# Designing a minibinder against a DUF4332 domain-containing protein from Cyanobacteriota

Target sequence: MQGKSWPINKLPRLDETTRSRLESLGIQTTEDLLKKGQTAAGKSAIAHHLQQKPQQINKWLIMADLARVESVGCDYCGLLLHGGIASIEQLSQMHPQKLHRQILKLQVSLFKRKDYCPPVETVQKWIQEAKQLIINN

Starting minibinder: SVLERIREVISRMLEKIERGRDLEEEVAELRELLRELPDPELVEFIKFVLRVVVVARRERGDDRYEEAFERIIN

Folding the sequences together gives this model.
Amino acid sequence: MQGKSWPINKLPRLDETTRSRLESLGIQTTEDLLKKGQTAAGKSAIAHHLQQKPQQINKWLIMADLARVESVGCDYCGLLLHGGIASIEQLSQMHPQKLHRQILKLQVSLFKRKDYCPPVETVQKWIQEAKQLIINN
Amino acid sequence: SVLERIREVISRMLEKIERGRDLEEEVAELRELLRELPDPELVEFIKFVLRVVVVARRERGDDRYEEAFERIIN
């Protein structure tokens, strides 16, 4: 599987119990999670073992997929998910200025501030790296 | 509202980070306010936005924001 793999404890919203249960399934990295979650049966088995809703497993799988883009990583994958980006393919097709505006809107909608928004150059890097991953597949 | 109070506490934390002030009360208050929100999706969203703030500052060599928010976002 191409792209960056991260220690599983870097995924957002993982408490210690969930991490321990993932490790008992042989899932120590985001790549392991993606491989075992490729099928509906695999996703269901993970959800059952974790005692988590399927919707939460889907969120972790989406974040793990987005985190394959190195400059996105585990730092930005959650924000992109909330911005409606569900795959590296979708990310690769985004227009940088449009995605940058979407991120600004998310920050302003919550905090009434636009400080500390990633600059458009960072967003351009996400999209370019996603395109490279798609091309290399 | 709880959300408005959360915004106020975060704004105060951001100001206090710049001035090097102690944040213990604000961290405890923010953690409690996040527990009071009924919508877990909104709690998750707030944490993701805070993570982006932390990352933006870390990329400029400023780890004070990560130190301030790590008990909130992790």

Every structure here, and every gain, loss or tie in binding, was computed rather than measured.

## 1. Position 49

With serine in place of Val49, in the binder's third helix, binding was expected to rise. Valine had rested against the target's Gln107, Leu110 and Phe111, while serine touched only Phe111. Elsewhere, binder Arg57 gained a salt bridge to target Asp115, and binder Glu44 lost one to target Lys59. These contacts did not clearly explain the gain, but the variant became the current lead.

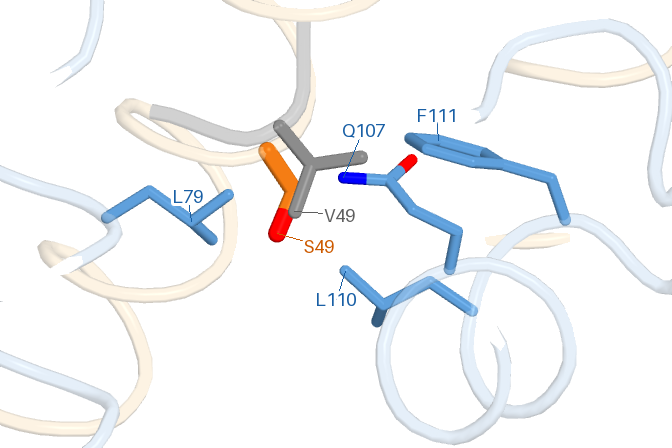
Serine in place of binder Val49 near target Gln107, Leu110 and Phe111, with the old side chain gray, the new one orange and target residues blue. These views use one predicted model apiece and draw its polar contacts as dashes; only those that persist from model to model count as bonds in the text.

## 2. Positions 41, 51 and 59

Threonine in place of Glu41, tyrosine in place of Arg51 and tryptophan in place of Glu59 were worth a look, because together they greatly impaired predicted binding. Threonine gave up the salt bridge to target Lys59, and tryptophan found no stable partner. Tyrosine did hydrogen-bond to target Asp75, but lacked arginine's complementary charge. Lost charge pairing may have mattered, though no single mutation could be blamed.

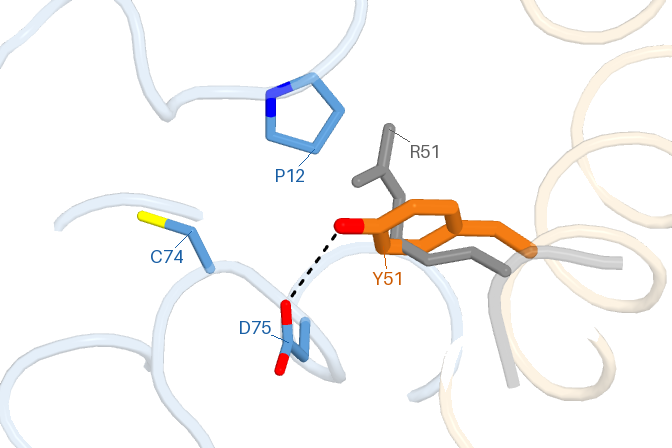
Tyrosine in place of binder Arg51, with target Pro12, Cys74 and Asp75.

## 3. Position 41

With aspartate in place of Glu41, the binder seemed, in the prediction, to bind about as strongly as the current lead. The shorter acid still formed the salt bridge to target Lys59, suggesting that the exact length mattered little. The lead kept its glutamate.

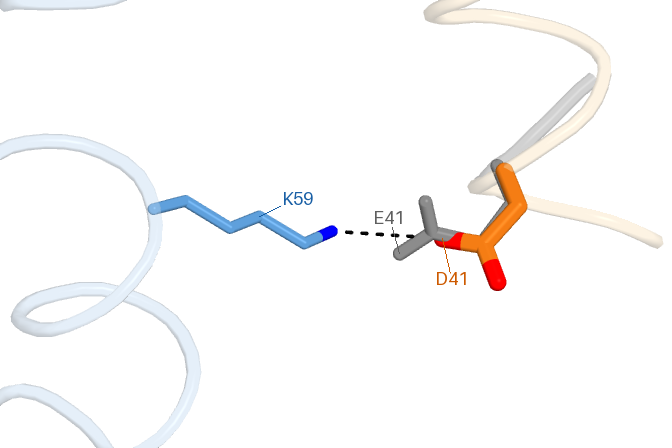
Aspartate in place of binder Glu41, with target Lys59.

## 4. Positions 44, 55 and 59

Next came tryptophan in place of Glu44, tyrosine in place of Val55 and leucine in place of Glu59, and computed binding was far weaker than the current lead's. The variant could not be placed reliably on the target, so its contacts were unknown. In the lead, Glu44 had paired with target Arg13, and Val55 had sat against target Asp75 and Tyr76. Large rings could plausibly have crowded either site.

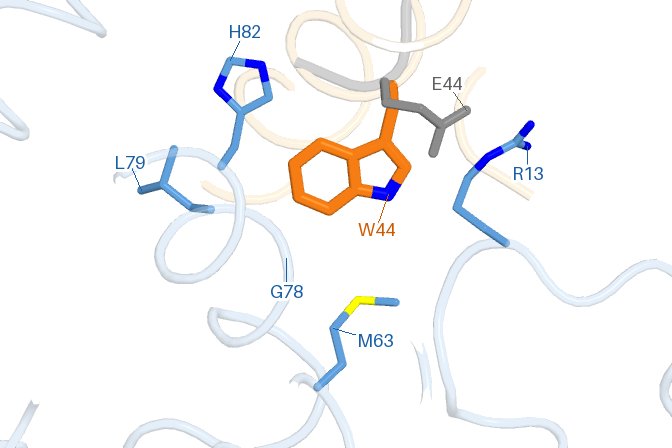
Tryptophan in place of binder Glu44, laid onto the earlier design's pose near target Arg13 and His82.

## 5. Position 51

According to the prediction, glutamate in place of Arg51 made the binder bind worse than the current lead. Arginine had lain against target Asp75, whereas glutamate formed a salt bridge with target Arg13. Meanwhile, binder Glu44 stopped packing on Arg13, and binder Arg57 lost its bridge to target Asp115. The new ion pair apparently did not repay the loss of a positive side chain beside Asp75.

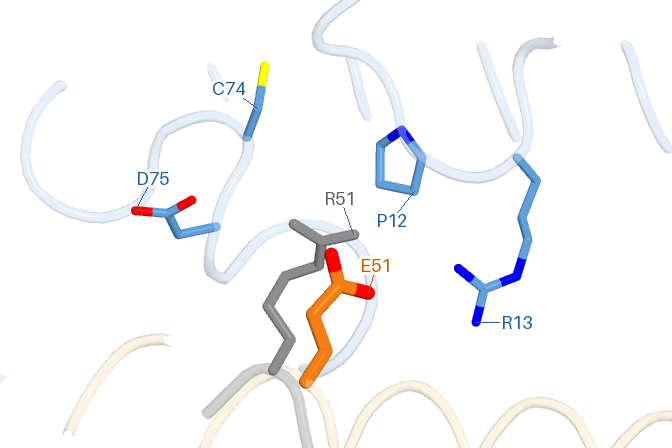
Glutamate in place of binder Arg51, with target Arg13 and Asp75.

## 6. Position 50

For isoleucine in place of Leu50, binding was expected to hold. Both side chains leaned on target Phe111, whose ring seemed content with either hydrophobic shape. Small shifts in polar contacts elsewhere made no net difference, and leucine stayed.

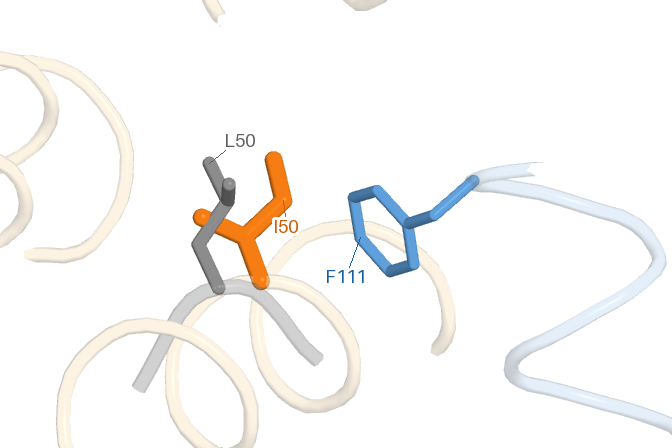
Isoleucine in place of binder Leu50, with target Phe111.

## 7. Positions 47, 52 and 56

Tryptophan in place of Lys47, tryptophan in place of Val52 and phenylalanine in place of Ala56 deserved a look, because they weakened modelled binding. The ring at 47 reached target Pro12, while phenylalanine made no lasting contact. Valine had nestled among the target's Tyr76, Leu79 and Pro118; its replacement left Leu79 and added Tyr116 and Cys117. Binder Val53 also lost target Phe111, so the added bulk may have disturbed the helix's fit.

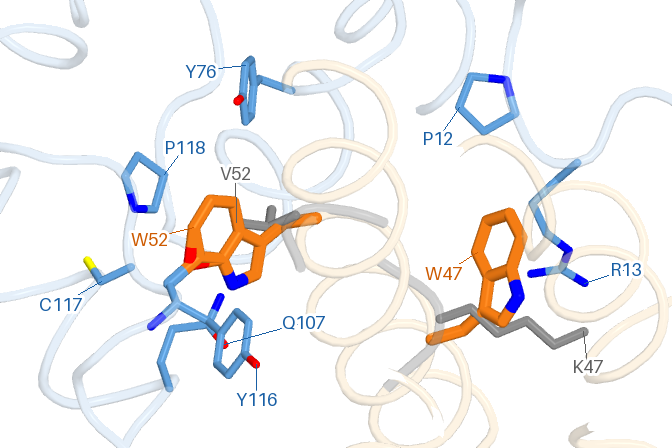
Tryptophans in place of binder Val52 and Lys47, with target Pro12, Arg13, Tyr76, Tyr116 and Pro118.

## 8. Positions 49, 50 and 60

With glutamate in place of Ser49, proline in place of Leu50 and glutamate in place of Arg60, predicted binding appeared far weaker than the current lead's. No trustworthy arrangement of the complex emerged. Ser49 and Leu50 had both touched target Phe111. Proline tends to break a helix, and a charge is costly to bury beside a hydrophobic ring, so either could have contributed.

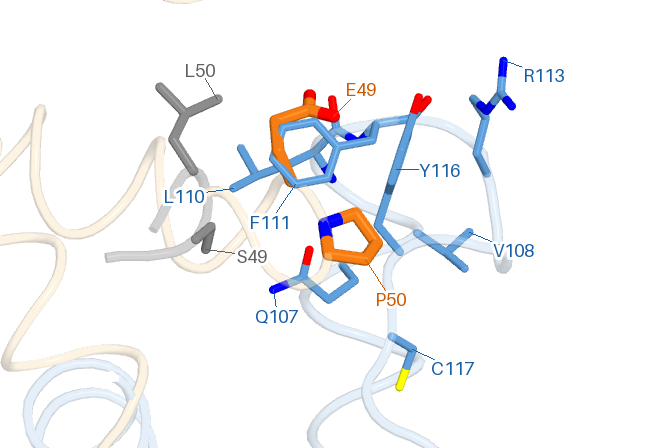
Glutamate in place of binder Ser49 and proline in place of Leu50, laid onto the earlier design's pose near target Gln107, Leu110 and Phe111.

## 9. Positions 7, 44 and 56

The variant assessed here had lysine in place of Arg7, aspartate in place of Glu44 and arginine in place of Ala56, and its computed binding was stronger than the current lead's. Lysine, in the first helix, preserved a hydrogen bond to the backbone of target Ser109, and aspartate preserved the bridge to target Arg13. Where alanine had only grazed target Tyr116, arginine stretched across to the target's Pro118 and Pro119. That reach may have helped, but it was never tested alone. All three mutations entered the lead.

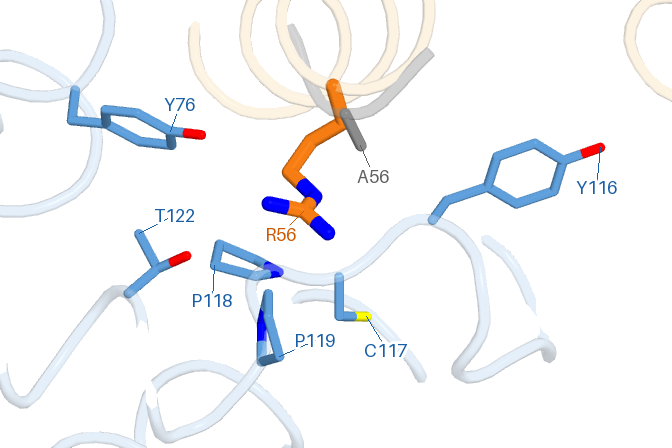
Arginine in place of binder Ala56, with target Tyr116, Pro118 and Pro119.

## 10. Position 18

According to the prediction, the variant with aspartate in place of Glu18 bound no differently from the current lead. From the first helix, glutamate had made a salt bridge to target Arg113 and a hydrogen bond to target Tyr116. The shorter aspartate held neither, so those contacts seemed dispensable. The lead was unchanged.

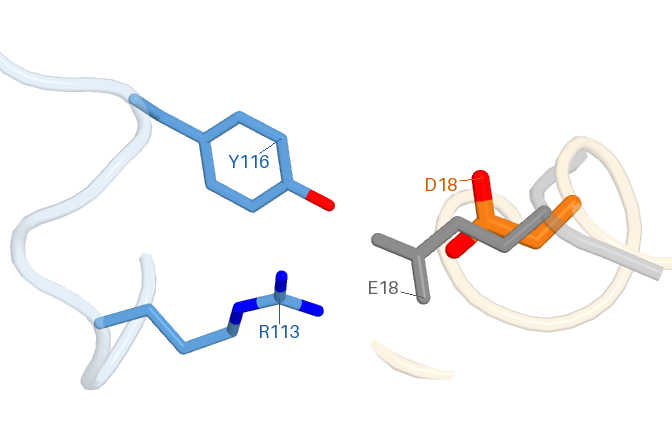
Aspartate in place of binder Glu18, with target Arg113 and Tyr116.

## 11. Positions 14, 53 and 58

For asparagine in place of Leu14, glutamine in place of Val53 and tyrosine in place of Arg58, binding was expected to fall sharply. Asparagine stayed against target Tyr116 and even hydrogen-bonded to it. However, glutamine lost valine's contact with target Phe111, and tyrosine forfeited the salt bridge to target Asp75. Less hydrophobic cover and lost charge pairing were both plausible causes.

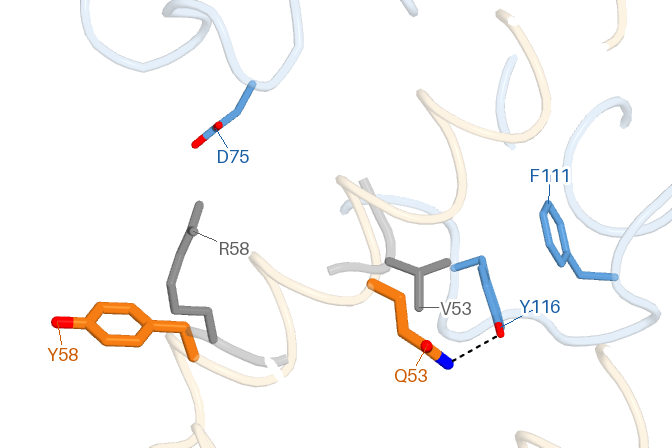
Glutamine in place of binder Val53 and tyrosine in place of Arg58, with target Asp75, Phe111 and Tyr116.

## 12. Position 47

Tyrosine in place of Lys47 was worth a look, because it did not move predicted binding. Lysine had lain against target Arg13, positive beside positive. Tyrosine kept the contact without the like charge, and binder Arg51 gained a bridge to target Asp75. The repulsion had presumably been mild, and lysine remained.

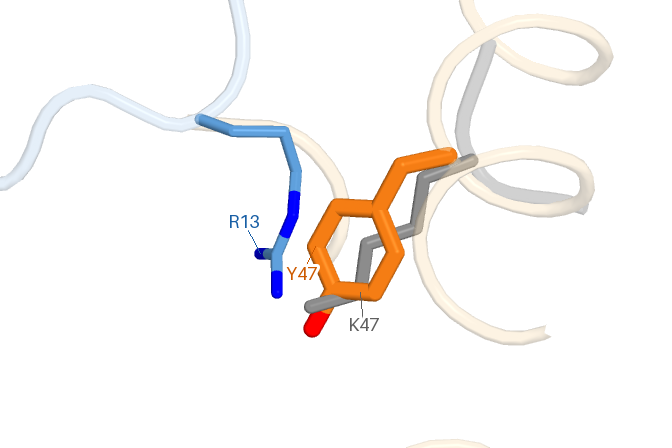
Tyrosine in place of binder Lys47, with target Arg13.

## 13. Position 18

With lysine in place of Glu18, the modelled variant seemed to bind about as strongly as the current lead. The salt bridge to target Arg113 became a meeting of like charges, and the hydrogen bond to target Tyr116 disappeared. As with aspartate, this position appeared to contribute little, and the mutation was not kept.

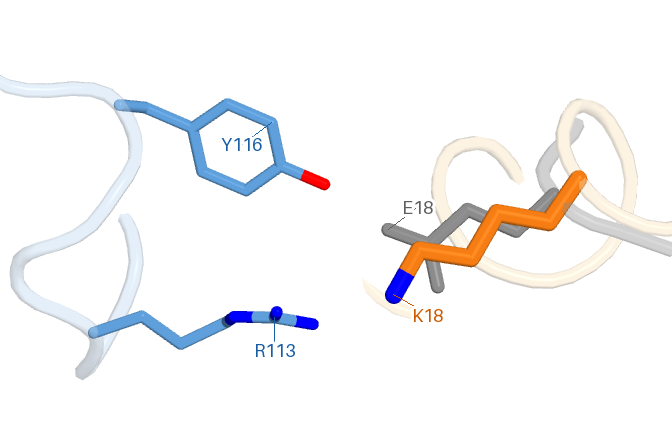
Lysine in place of binder Glu18, with target Arg113 and Tyr116.

## 14. Position 52

Here the mutation was leucine in place of Val52, and computed binding was weaker than the current lead's. Leucine still touched the target's Tyr76 and Leu79 but traded Pro118 for Gln107. Farther along the helix, binder Ile46 lost target Leu110, and binder Arg57 stopped packing on target Tyr116. Together with the tryptophan in step 7, this suggested a pocket sized for valine.

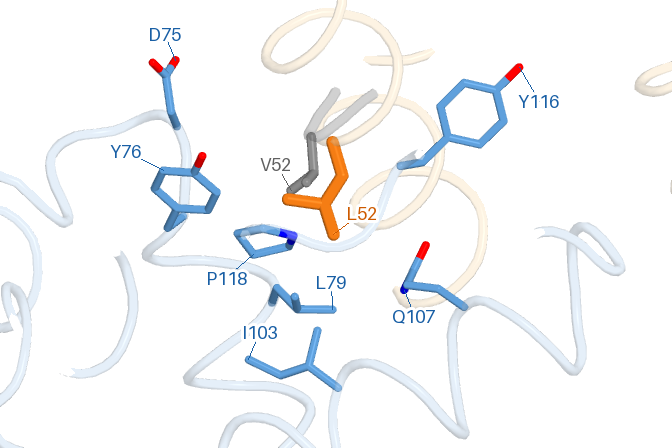
Leucine in place of binder Val52, with target Tyr76, Leu79, Gln107 and Pro118.

## 15. Positions 7, 44 and 51

According to the prediction, glycine in place of Lys7, glutamate in place of Asp44 and glutamine in place of Arg51 gave worse binding than the current lead. Glutamate kept the bridge to target Arg13 and also touched target His82. Glycine lost the hydrogen bond to the backbone of target Ser109, and glutamine only brushed target Asp75. The effects could not be separated, although every variant that replaced Arg51 had fared worse.

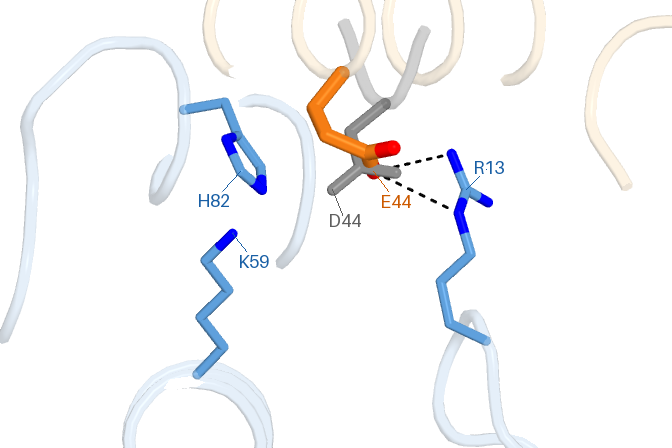
Glutamate in place of binder Asp44, with target Arg13, Lys59 and His82.

## 16. Position 48

For aspartate in place of Phe48, binding was expected to rise. The ring had spread over the target's Pro12, Arg13, Met63, Gly78 and Leu79. Aspartate covered less, but it stayed against Gly78, formed a salt bridge with Arg13 and hydrogen-bonded to target His82. Binder Leu14 also gained contact with target Phe111, while binder Leu50 lost it. An acid probably suited the arginine and histidine better than a ring did, and this variant became the current lead.

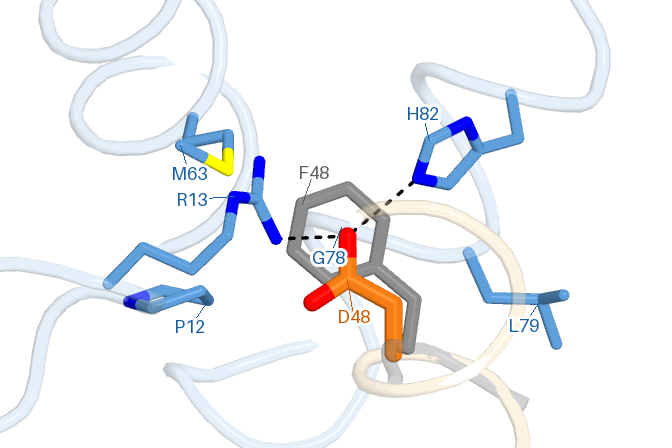
Aspartate in place of binder Phe48, with target Arg13, Gly78, Leu79 and His82.

## 17. Position 57

Histidine in place of Arg57 merited a look, because it left predicted binding about where it was. Like arginine, histidine both lay against target Tyr116 and hydrogen-bonded to it, which may explain the tie. Arginine was retained.

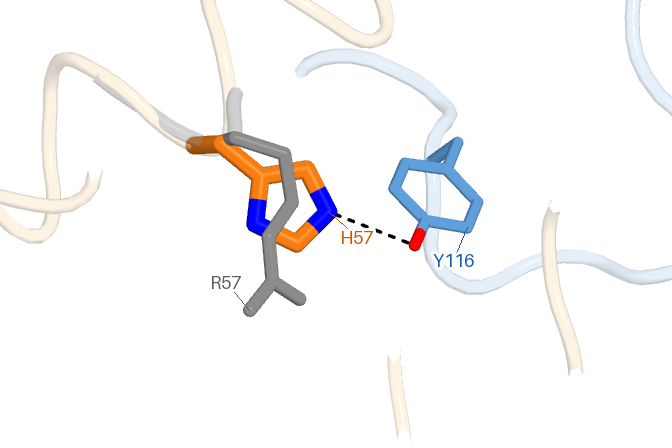
Histidine in place of binder Arg57, with target Tyr116.

## What this target wants from a binder

The best design came from step 16 and carried Lys7, Asp44, Asp48, Ser49 and Arg56. It was predicted to bind far better than the starting design, with a confidently modelled interface.

Final sequence: SVLERIKEVISRMLEKIERGRDLEEEVAELRELLRELPDPELVDFIKDSLRVVVVRRRERGDDRYEEAFERIIN

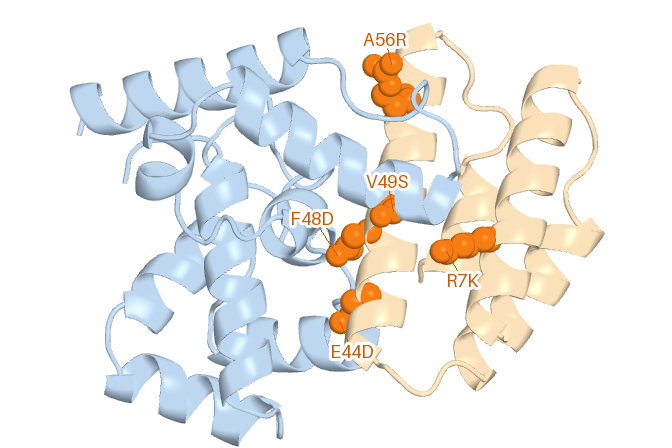
The whole final complex, with the target pale blue, the binder pale orange and side chains that differ from the start as orange spheres.

The predictions favored a third helix with a hydrophobic core, supported by the first helix. Binder Ile10, Leu14, Phe45, Ile46 and Val53 together covered the target's Leu106, Leu110, Phe111 and Tyr116. Position 52 preferred compact valine to leucine. Position 49 preferred serine to valine, and in the final complex that serine hydrogen-bonded to target Gln107.

Around this core, the favored designs matched the target's charges. Binder acids at 44 and 48 faced target Arg13, and one at 41 faced target Lys59. Binder Arg51 and Arg58 faced target Asp75, while binder Lys7 and Arg56 reached the target's backbone at Ser109 and Asp115. Binder positions 18, 47, 50 and 57 tolerated the single mutations tried.

The predictions argued against enlarging binder Val52 or putting an acid at 51. More tentatively, since these changes came in groups, they disfavored proline within the third helix, polar replacements for Leu14 and Val53, and several bulky rings added at once.